User: The target is Zinc finger DksA/TraR C4-type domain-containing protein.

Target sequence: MLSKEKIDFYRRKLEEEERAILKEIEEGKQKMDFGDDVDSFEEEADEAEEESTRLGIDAVLTERLNHIRIALGKIQDGTYGTCAKCGAEIEEEVLNVAPESDFCRTCKAKEQKPSAK

Starting nanobody, numbered sequentially along the chain: EVQLVESGGGLVQTGGSLRLSCTASGSITDFSFMGWYRQVPGTQYELVAGIWPDGKTRYEDSVKGRFTISRDNAKNTLYLQMNSLKPEDTGMYYCAGRHFNEPLLSWGQGTQVTVSS

The two are predicted to dock like this:
Amino acid sequence: MLSKEKIDFYRRKLEEEERAILKEIEEGKQKMDFGDDVDSFEEEADEAEEESTRLGIDAVLTERLNHIRIALGKIQDGTYGTCAKCGAEIEEEVLNVAPESDFCRTCKAKEQKPSAK
Amino acid sequence: EVQLVESGGGLVQTGGSLRLSCTASGSITDFSFMGWYRQVPGTQYELVAGIWPDGKTRYEDSVKGRFTISRDNAKNTLYLQMNSLKPEDTGMYYCAGRHFNEPLLSWGQGTQVTVSS
């Protein structure tokens, strides 16, 4: 089990990451609003491509944000640092790199293996 | 929205046993974690027992060897068998679960357990 001090350390990192991601998403919204300045079909195509790219970035950011919020929720409910599949303790080396990690090394490795069929 | 309904609480003498049940309105296999929490007077909620999808269980130190968490996926029911009850076990007991990809627990309304000396 992680100590209270270590959990507080990871909580602060998660909150910092949450703030950074929310800022990045907000900056993307401002750019999207600015794209209303279309005056040709060529600019419309450029804006559509730019919008598609930004929507893809927002999807990645939103997914990461969700994992951060799950980790913060686990801190609040007393289950932080447990693998979502097997309930084993997630290695501190994993949490140090990615405090939002949901899986231990073993379960993460199984998840990345391709289907045999 | 999944609803969790607890039952089985009541008044019991020191040394007695109770079995708590928690029935879900949906499939409990959709949870990445299920557990029993209790509110001890003058404190916040504490996780008493938890169960993860692979069947691993964890218990608060004060209940180890006395309490057993289990589930019946076919009945969508989570159980807490409480043996050798002590007055310190008195409190409101809550069933809770976290769906995959959700940061917050879904909570039942609770069932009272009172252990008399």
């Amino acid at each position: 089990m992680l100590s209270k001090e270590k959990i507080d350390f990871y909580r602060r990192k998660l909150e910092e990451e949450e703030r950074a991601i929310l800022k990045e998403i907000e900056e993307g919204k401002q750019k999207m609003d600015f794209g209303d300045d279309v005056d040709s079909f060529e600019e419309e195509a450029d804006e559509a491509e730019e919008e598609s790219t930004r929507l893809g970035i927002d999807a990645v950011l939103t997914e990461r944000l969700n994992h951060i919020r799950i980790a913060l929720g686990k801190i609040q409910d007393g289950t932080y640092g447990t693998c979502a599949k097997c309930g084993a303790e997630i290695e501190e080396e994993v949490l140090n790199v990615a405090p939002e990690s949901d899986f231990c090394r073993t379960c993460k490795a199984k998840e990345q293996k391709p289907s045999a069929k | 929205e999944v609803q969790l309904v607890e039952s089985g609480g009541g008044l019991v003498q020191t040394g007695g046993s109770l079995r708590l049940s928690c029935t879900a309105s949906g499939s409990i296999t959709d949870f990445s974690f299920m557990g029993w929490y209790r509110q001890v007077p003058g404190t916040q909620y504490e996780l008493v027992a938890g169960i993860w999808p692979d069947g691993k269980t964890r218990y608060e130190d004060s209940v180890k060897g006395r309490f057993t968490i289990s589930r019946d996926n076919a009945k969508n029911t989570l159980y807490l068998q409480m043996n050798s009850l002590k007055p310190e076990d008195t409190g409101m007991y809550y069933c809770a679960g976290r769906h995959f990809n959700e940061p917050l627990l879904s909570w039942g309304q609770g069932t009272q357990v009172t252990v008399s000396s």

Model: All structures and binding effects here are computed estimates that no experiment has tested.

User: The starting nanobody is the reference. Its Ser32 grazes the target's Ala84 and its Phe33 packs on Thr79, both from CDR1. Any binding benefit from S32A with F33V?

Model: None; the pair is a predicted liability. Ala32 still grazes Ala84, while Val33 finds no lasting contact. Valine may be too short to replace the ring, though neither mutation is tested alone.

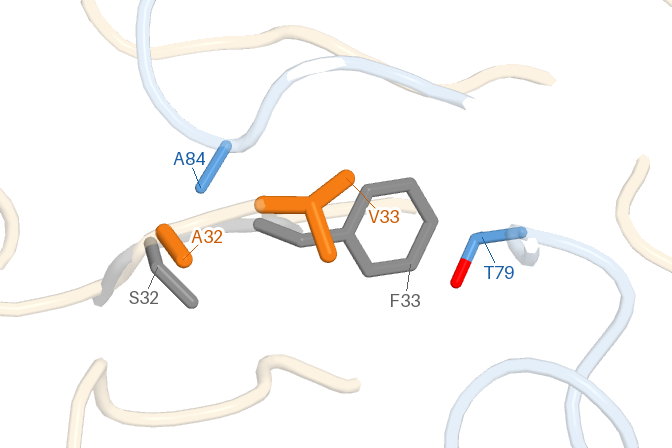
S32A and F33V near the target's Thr79 and Ala84, with old side chains gray, new ones orange and target residues blue. Only one of the repeated predictions is pictured each time, with dashes for its possible hydrogen bonds; the text counts only contacts that most of the models share.

User: In CDR2, Asp54 packs on the target's Lys85 and Cys86 and hydrogen-bonds to Lys85, backbone to backbone. Lys56 lies against Cys86, Gly87 and Ala88. Could D54W with K56W cost the binder some grip?

Model: Yes, the predicted grip loosens greatly, and no reliable binding pose emerges. Two bulky rings may crowd this target loop.

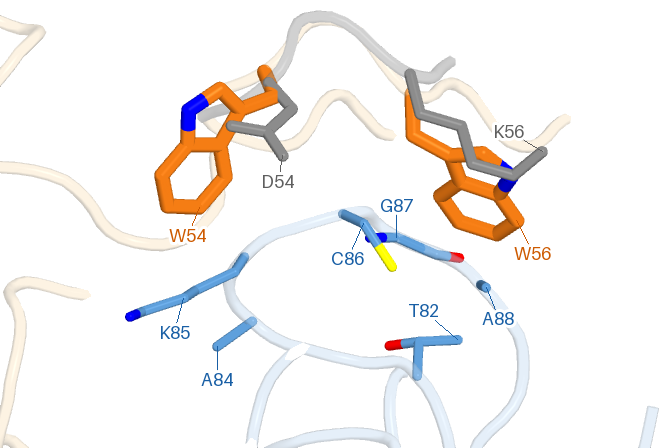
D54W and K56W beside target residues Lys85 through Ala88.

User: Arg58 in CDR2 brushes the target's Met1 and Thr82. Arg98 in CDR3 packs on Lys74, forms a salt bridge with Asp77 and hydrogen-bonds to Thr79. Is binding diminished with R58Y and R98H?

Model: Yes, sharply diminished in the prediction, leaving the binder's placement uncertain. Histidine is shorter than arginine and mostly uncharged, so a lost salt bridge is plausible, but Tyr58 could contribute.

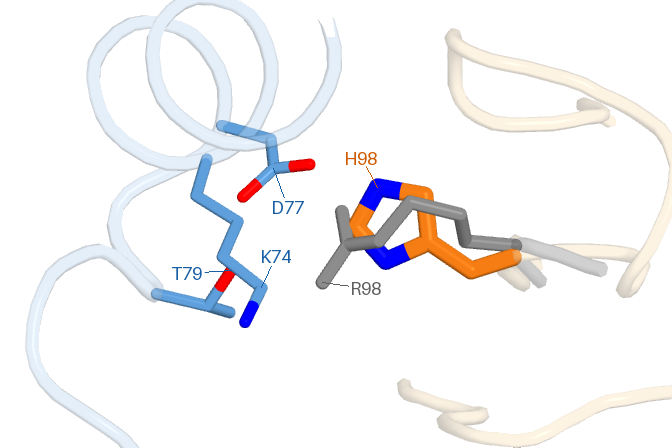
R98H overlaid on the reference pose, with target Lys74, Asp77 and Thr79.

User: Pro53 in CDR2 rests on the target's Lys85, and Leu105 in CDR3 on Asp77. Does P53F with L105D help or hurt?

Model: It hurts predicted binding badly, with no trustworthy pose. Asp105 would put negative charge beside the target's Asp77, and losing proline could reshape CDR2. Either might be responsible.

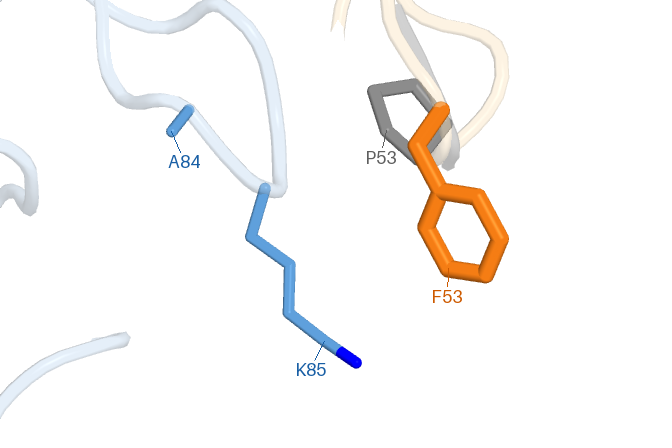
P53F overlaid on the reference pose, with target Ala84 and Lys85.

User: Trp52 in CDR2 packs on the target's Thr79, Thr82 and Gly87. Imagine a binder differing only by W52Q. How would its affinity compare?

Model: Much lower predicted affinity than the reference, and no settled pose. A flexible, polar glutamine probably cannot replace the broad ring lying against this loop.

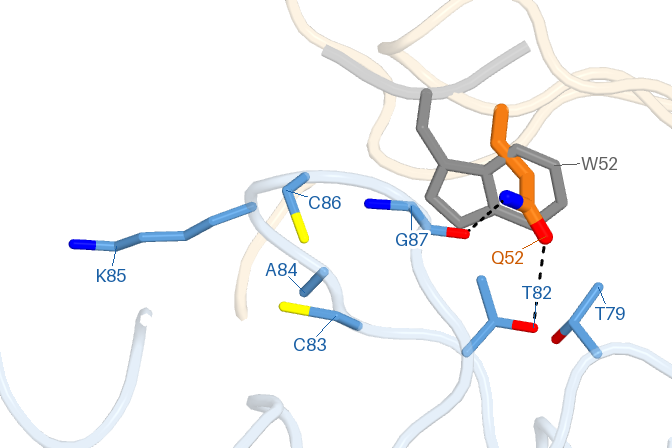
W52Q with target Thr79 and Thr82 through Gly87.

User: Does D54Y with R98H improve affinity? Asp54 touches the target's Lys85 and Cys86, and Arg98 meets Lys74, Asp77 and Thr79.

Model: No, predicted affinity drops. Tyr54 keeps the old contacts and adds the target's Cys107, while the binder's Phe100 gains packing on Lys85. His98 packs on and hydrogen-bonds to Asp77, but the salt bridge and the Lys74 and Thr79 contacts go. The binder's framework Tyr37 also loses its hydrogen bond to Asp77's backbone. The losses around Asp77 seem to outweigh the gains.

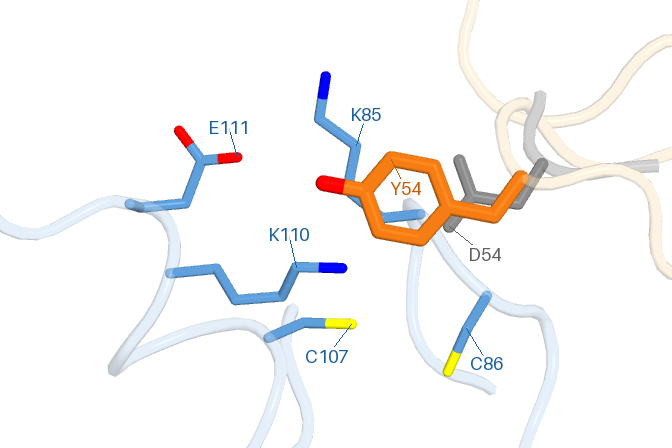
D54Y with target Lys85, Cys86, Cys107, Lys110 and Glu111.

User: Pro103 in CDR3 packs on the target's helical Arg69 and Ile70, and Arg58 skims Met1 and Thr82. Any benefit from R58E with P103R?

Model: None; they are a severe predicted liability, without a credible pose. Arg103 could be repelled by the target's Arg69, though the charge reversal at binder position 58 may matter too.

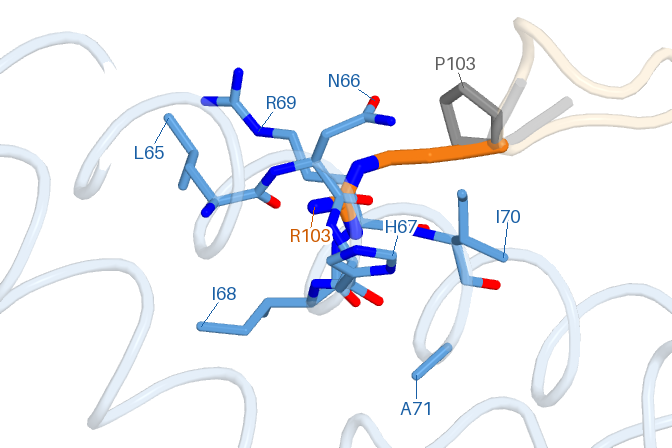
P103R overlaid on the reference pose, with target Leu65 through Ala71.

User: Could D54Q with R98L weaken the grip? They replace Asp54, on the target's Lys85 and Cys86, and Arg98, the salt-bridge partner of Asp77.

Model: Yes, the modelled grip loosens drastically, and the pose is unresolved. Leucine's side chain offers neither charge nor hydrogen bonds to Asp77 and Thr79, a likely cause, although Gln54's share is unknown.

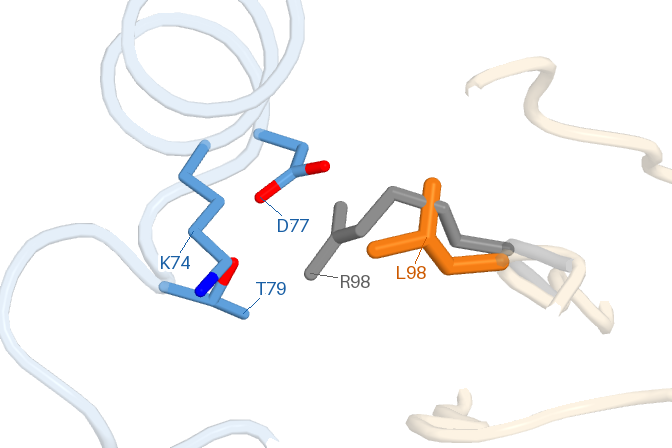
R98L overlaid on the reference pose, with target Lys74, Asp77 and Thr79.

User: Is binding diminished by R98H alone, at the arginine contacting the target's Lys74, Asp77 and Thr79?

Model: Yes, predicted binding is greatly diminished, with no dependable pose. This mutation is damaging by itself, probably because the site needs arginine's reach and charge. The milder loss alongside D54Y hints that Tyr54 partly compensates.

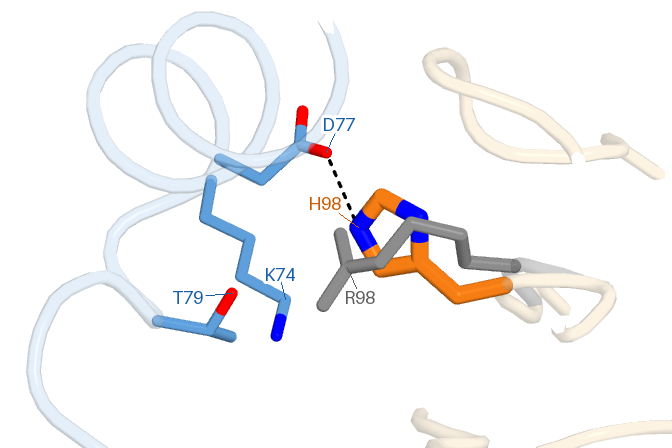
R98H with target Lys74, Asp77 and Thr79.

User: Ser32 only grazes the target's Ala84, while Pro103 sits on Arg69 and Ile70. Does S32W with P103T help or hurt?

Model: It hurts heavily in the prediction, and the binder has no clear placement. Tryptophan may not fit, or CDR3 may need proline's rigid ring against the helix. The pair cannot separate those explanations.

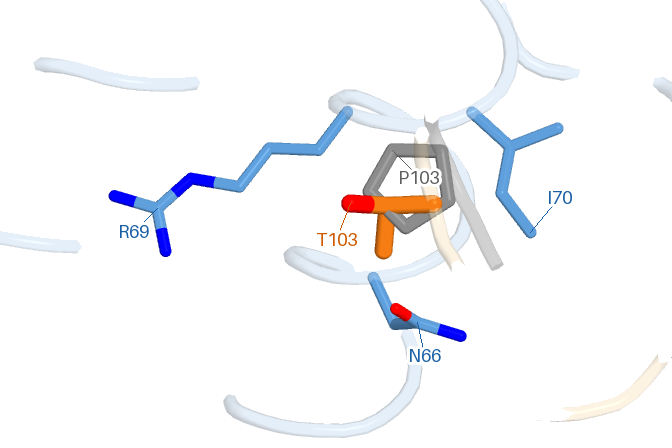
P103T overlaid on the reference pose, with target Asn66, Arg69 and Ile70.

User: Asn101 in CDR3 makes a backbone hydrogen bond to the target's Asn66, and Arg58 lightly meets Met1 and Thr82. How would a version with R58H and N101S compare?

Model: Predicted affinity is comparable, so the reference stays. His58 packs on Met1, while Ser101 loses the hydrogen bond and just brushes Asn66 and Ile70. Both positions may be tolerant, or a gain may offset a loss.

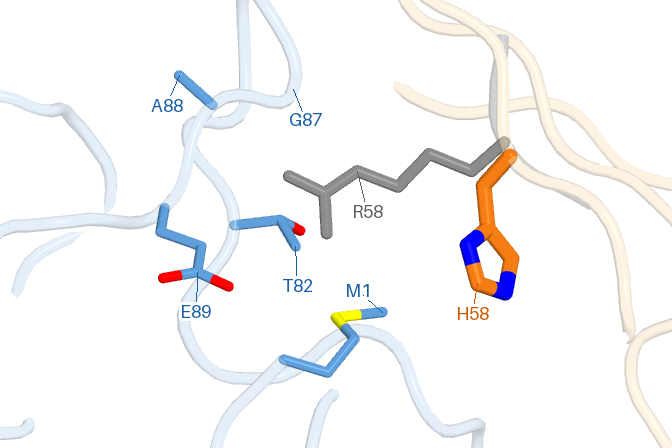
R58H with target Met1, Thr82, Gly87, Ala88 and Glu89.

User: Phe33 packs on the target's Thr79, and Leu105 on Asp77. Does F33W with L105I improve affinity?

Model: No, computed affinity drops steeply, and no convincing pose remains. Both mutations preserve hydrophobic character, so shape may be the problem: tryptophan is larger, and isoleucine branches nearer the backbone.

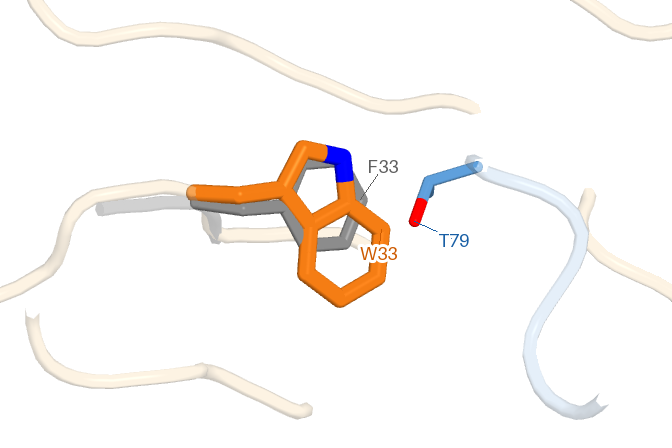
F33W beside the target's Thr79.

User: Any benefit from W52F, where Trp52 covers the target's Thr79, Thr82 and Gly87?

Model: None; it is a predicted liability. Phe52 keeps Gly87 but trades the threonines for Cys83 and Ala84, and the binder's Arg58 now packs on Thr82. Phenylalanine fares better than glutamine, suggesting that an aromatic ring helps and tryptophan's larger one fits best.

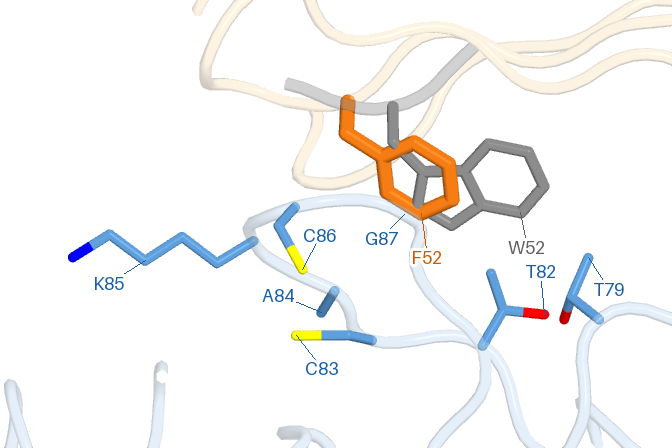
W52F with target Thr79 and Thr82 through Gly87.

User: In CDR3, His99 has no stable target contact, and Asn101 has its backbone hydrogen bond to the target's Asn66. Could H99L with N101G cost some grip?

Model: No, the predicted grip tightens, and this variant becomes the reference. Leu99 makes no lasting contact either, and Gly101 keeps the hydrogen bond, which needs no side chain. The contacts do not explain the gain. CDR3 may settle more comfortably, but neither mutation can be credited alone.

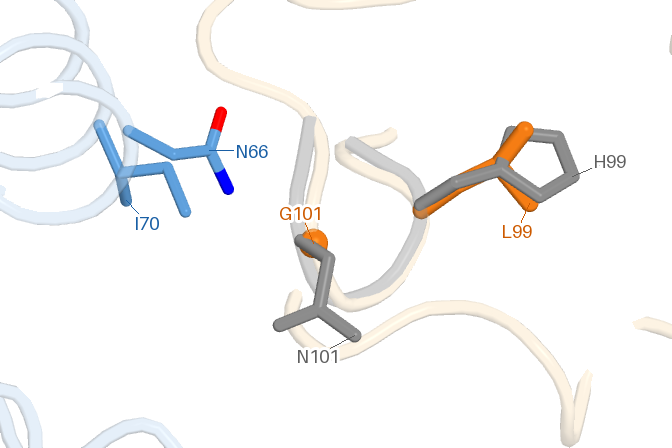
N101G and H99L, with target Asn66 and Ile70.

User: Asp54 packs on the target's Lys85 and Cys86, with a backbone hydrogen bond to Lys85. Is binding diminished in the D54E variant?

Model: No; predicted binding is enhanced, and Glu54 joins Leu99 and Gly101 in the reference. Its contacts match aspartate's, leaving the reason unclear. The longer acidic side chain might sit better near the positive Lys85, though no salt bridge is modelled.

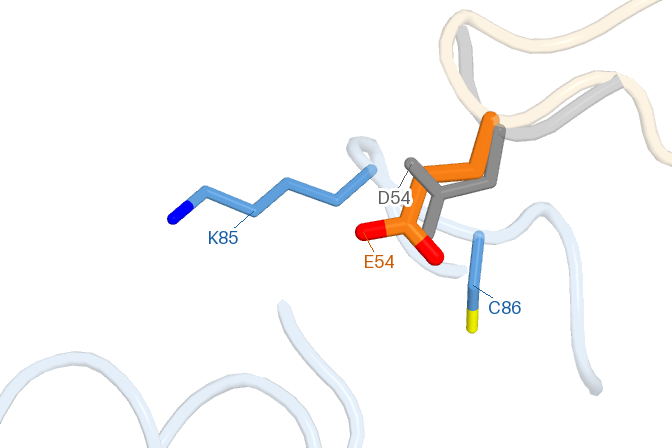
D54E with target Lys85 and Cys86.

User: Arg58 now brushes the target's Met1, Thr82, Gly87 and Glu89, while Arg98 still holds Lys74, Asp77 and Thr79. Does R58T with R98A help or hurt?

Model: It hurts predicted binding severely, and the pose becomes unreliable. Alanine cannot supply Arg98's salt bridge or hydrogen bond, which fits the earlier losses there, though Thr58's effect is not isolated.

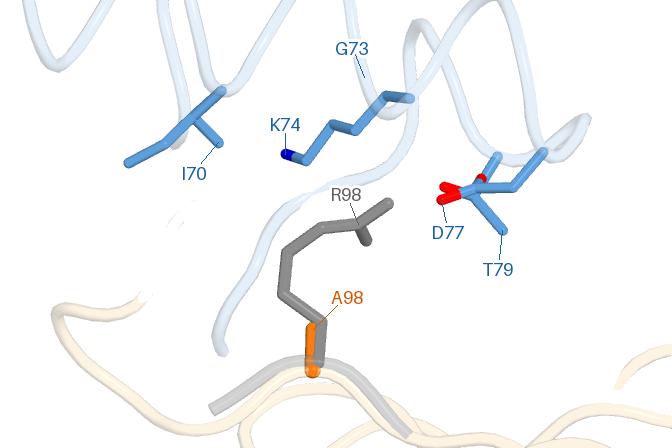
R98A overlaid on the reference pose, with target Ile70, Gly73, Lys74, Asp77 and Thr79.

User: Phe100 in CDR3 only skims the target's Ala84. Imagine the reference with just F100W. How would its affinity compare?

Model: Higher predicted affinity, making this the new reference. Trp100 packs on the target's Ala84 and Phe103, although the binder's Pro53 loses its packing on Ala84. The larger ring probably reaches a hydrophobic patch that phenylalanine leaves mostly uncovered.

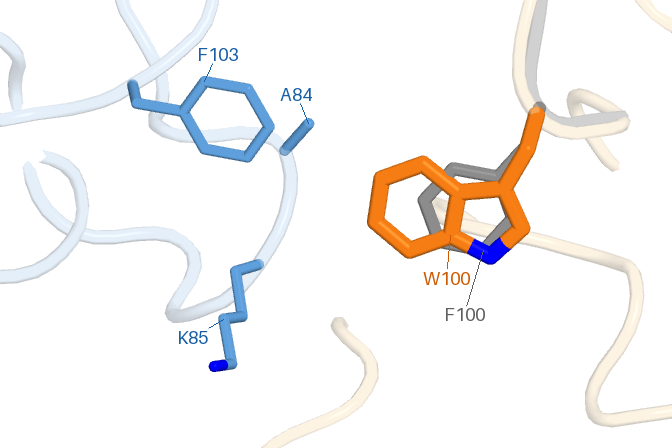
F100W with target Ala84, Lys85 and Phe103.

User: Which design is best overall?

Model: The one carrying D54E, H99L, N101G and F100W. It has a confidently modelled interface and is predicted to bind far better than the start.

Final sequence: EVQLVESGGGLVQTGGSLRLSCTASGSITDFSFMGWYRQVPGTQYELVAGIWPEGKTRYEDSVKGRFTISRDNAKNTLYLQMNSLKPEDTGMYYCAGRLWGEPLLSWGQGTQVTVSS

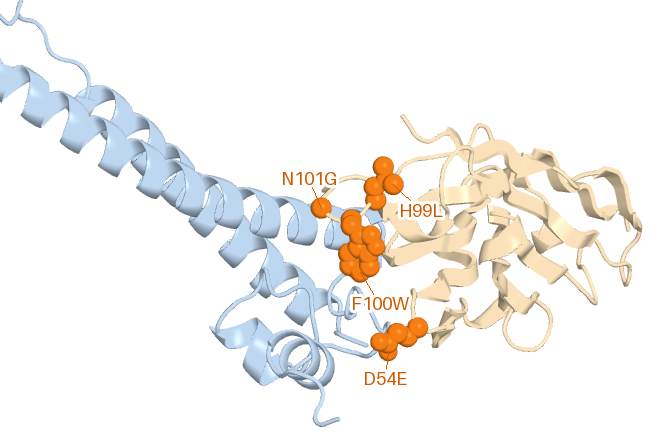
The whole final complex, with the target pale blue, the binder pale orange and side chains that differ from the start as orange spheres.

User: What does this target want from a binder?

Model: The predictions favor a long, positive arginine at binder position 98, reaching the target's Lys74, Asp77 and Thr79, with the binder's Tyr37 and Leu105 also against Asp77.

On the target's Thr82 to Ala88 loop, they favor tryptophan at binder position 52, which in the final model also hydrogen-bonds to Cys83's backbone. Glutamate suits position 54, with its backbone bonded to Lys85, and tryptophan at 100 covers the target's Ala84 and Phe103. Leu99 and Gly101 are favored as a pair.

The binder's Phe33, Pro53, Lys56, Pro103 and Leu105 look worth keeping for their packing, though they change only in paired mutations. The clearest things to avoid are replacing Arg98 and shrinking Trp52. More tentatively, avoid an acid beside the target's Asp77, a positive charge beside its Arg69, and tryptophans at binder positions 54 and 56 together.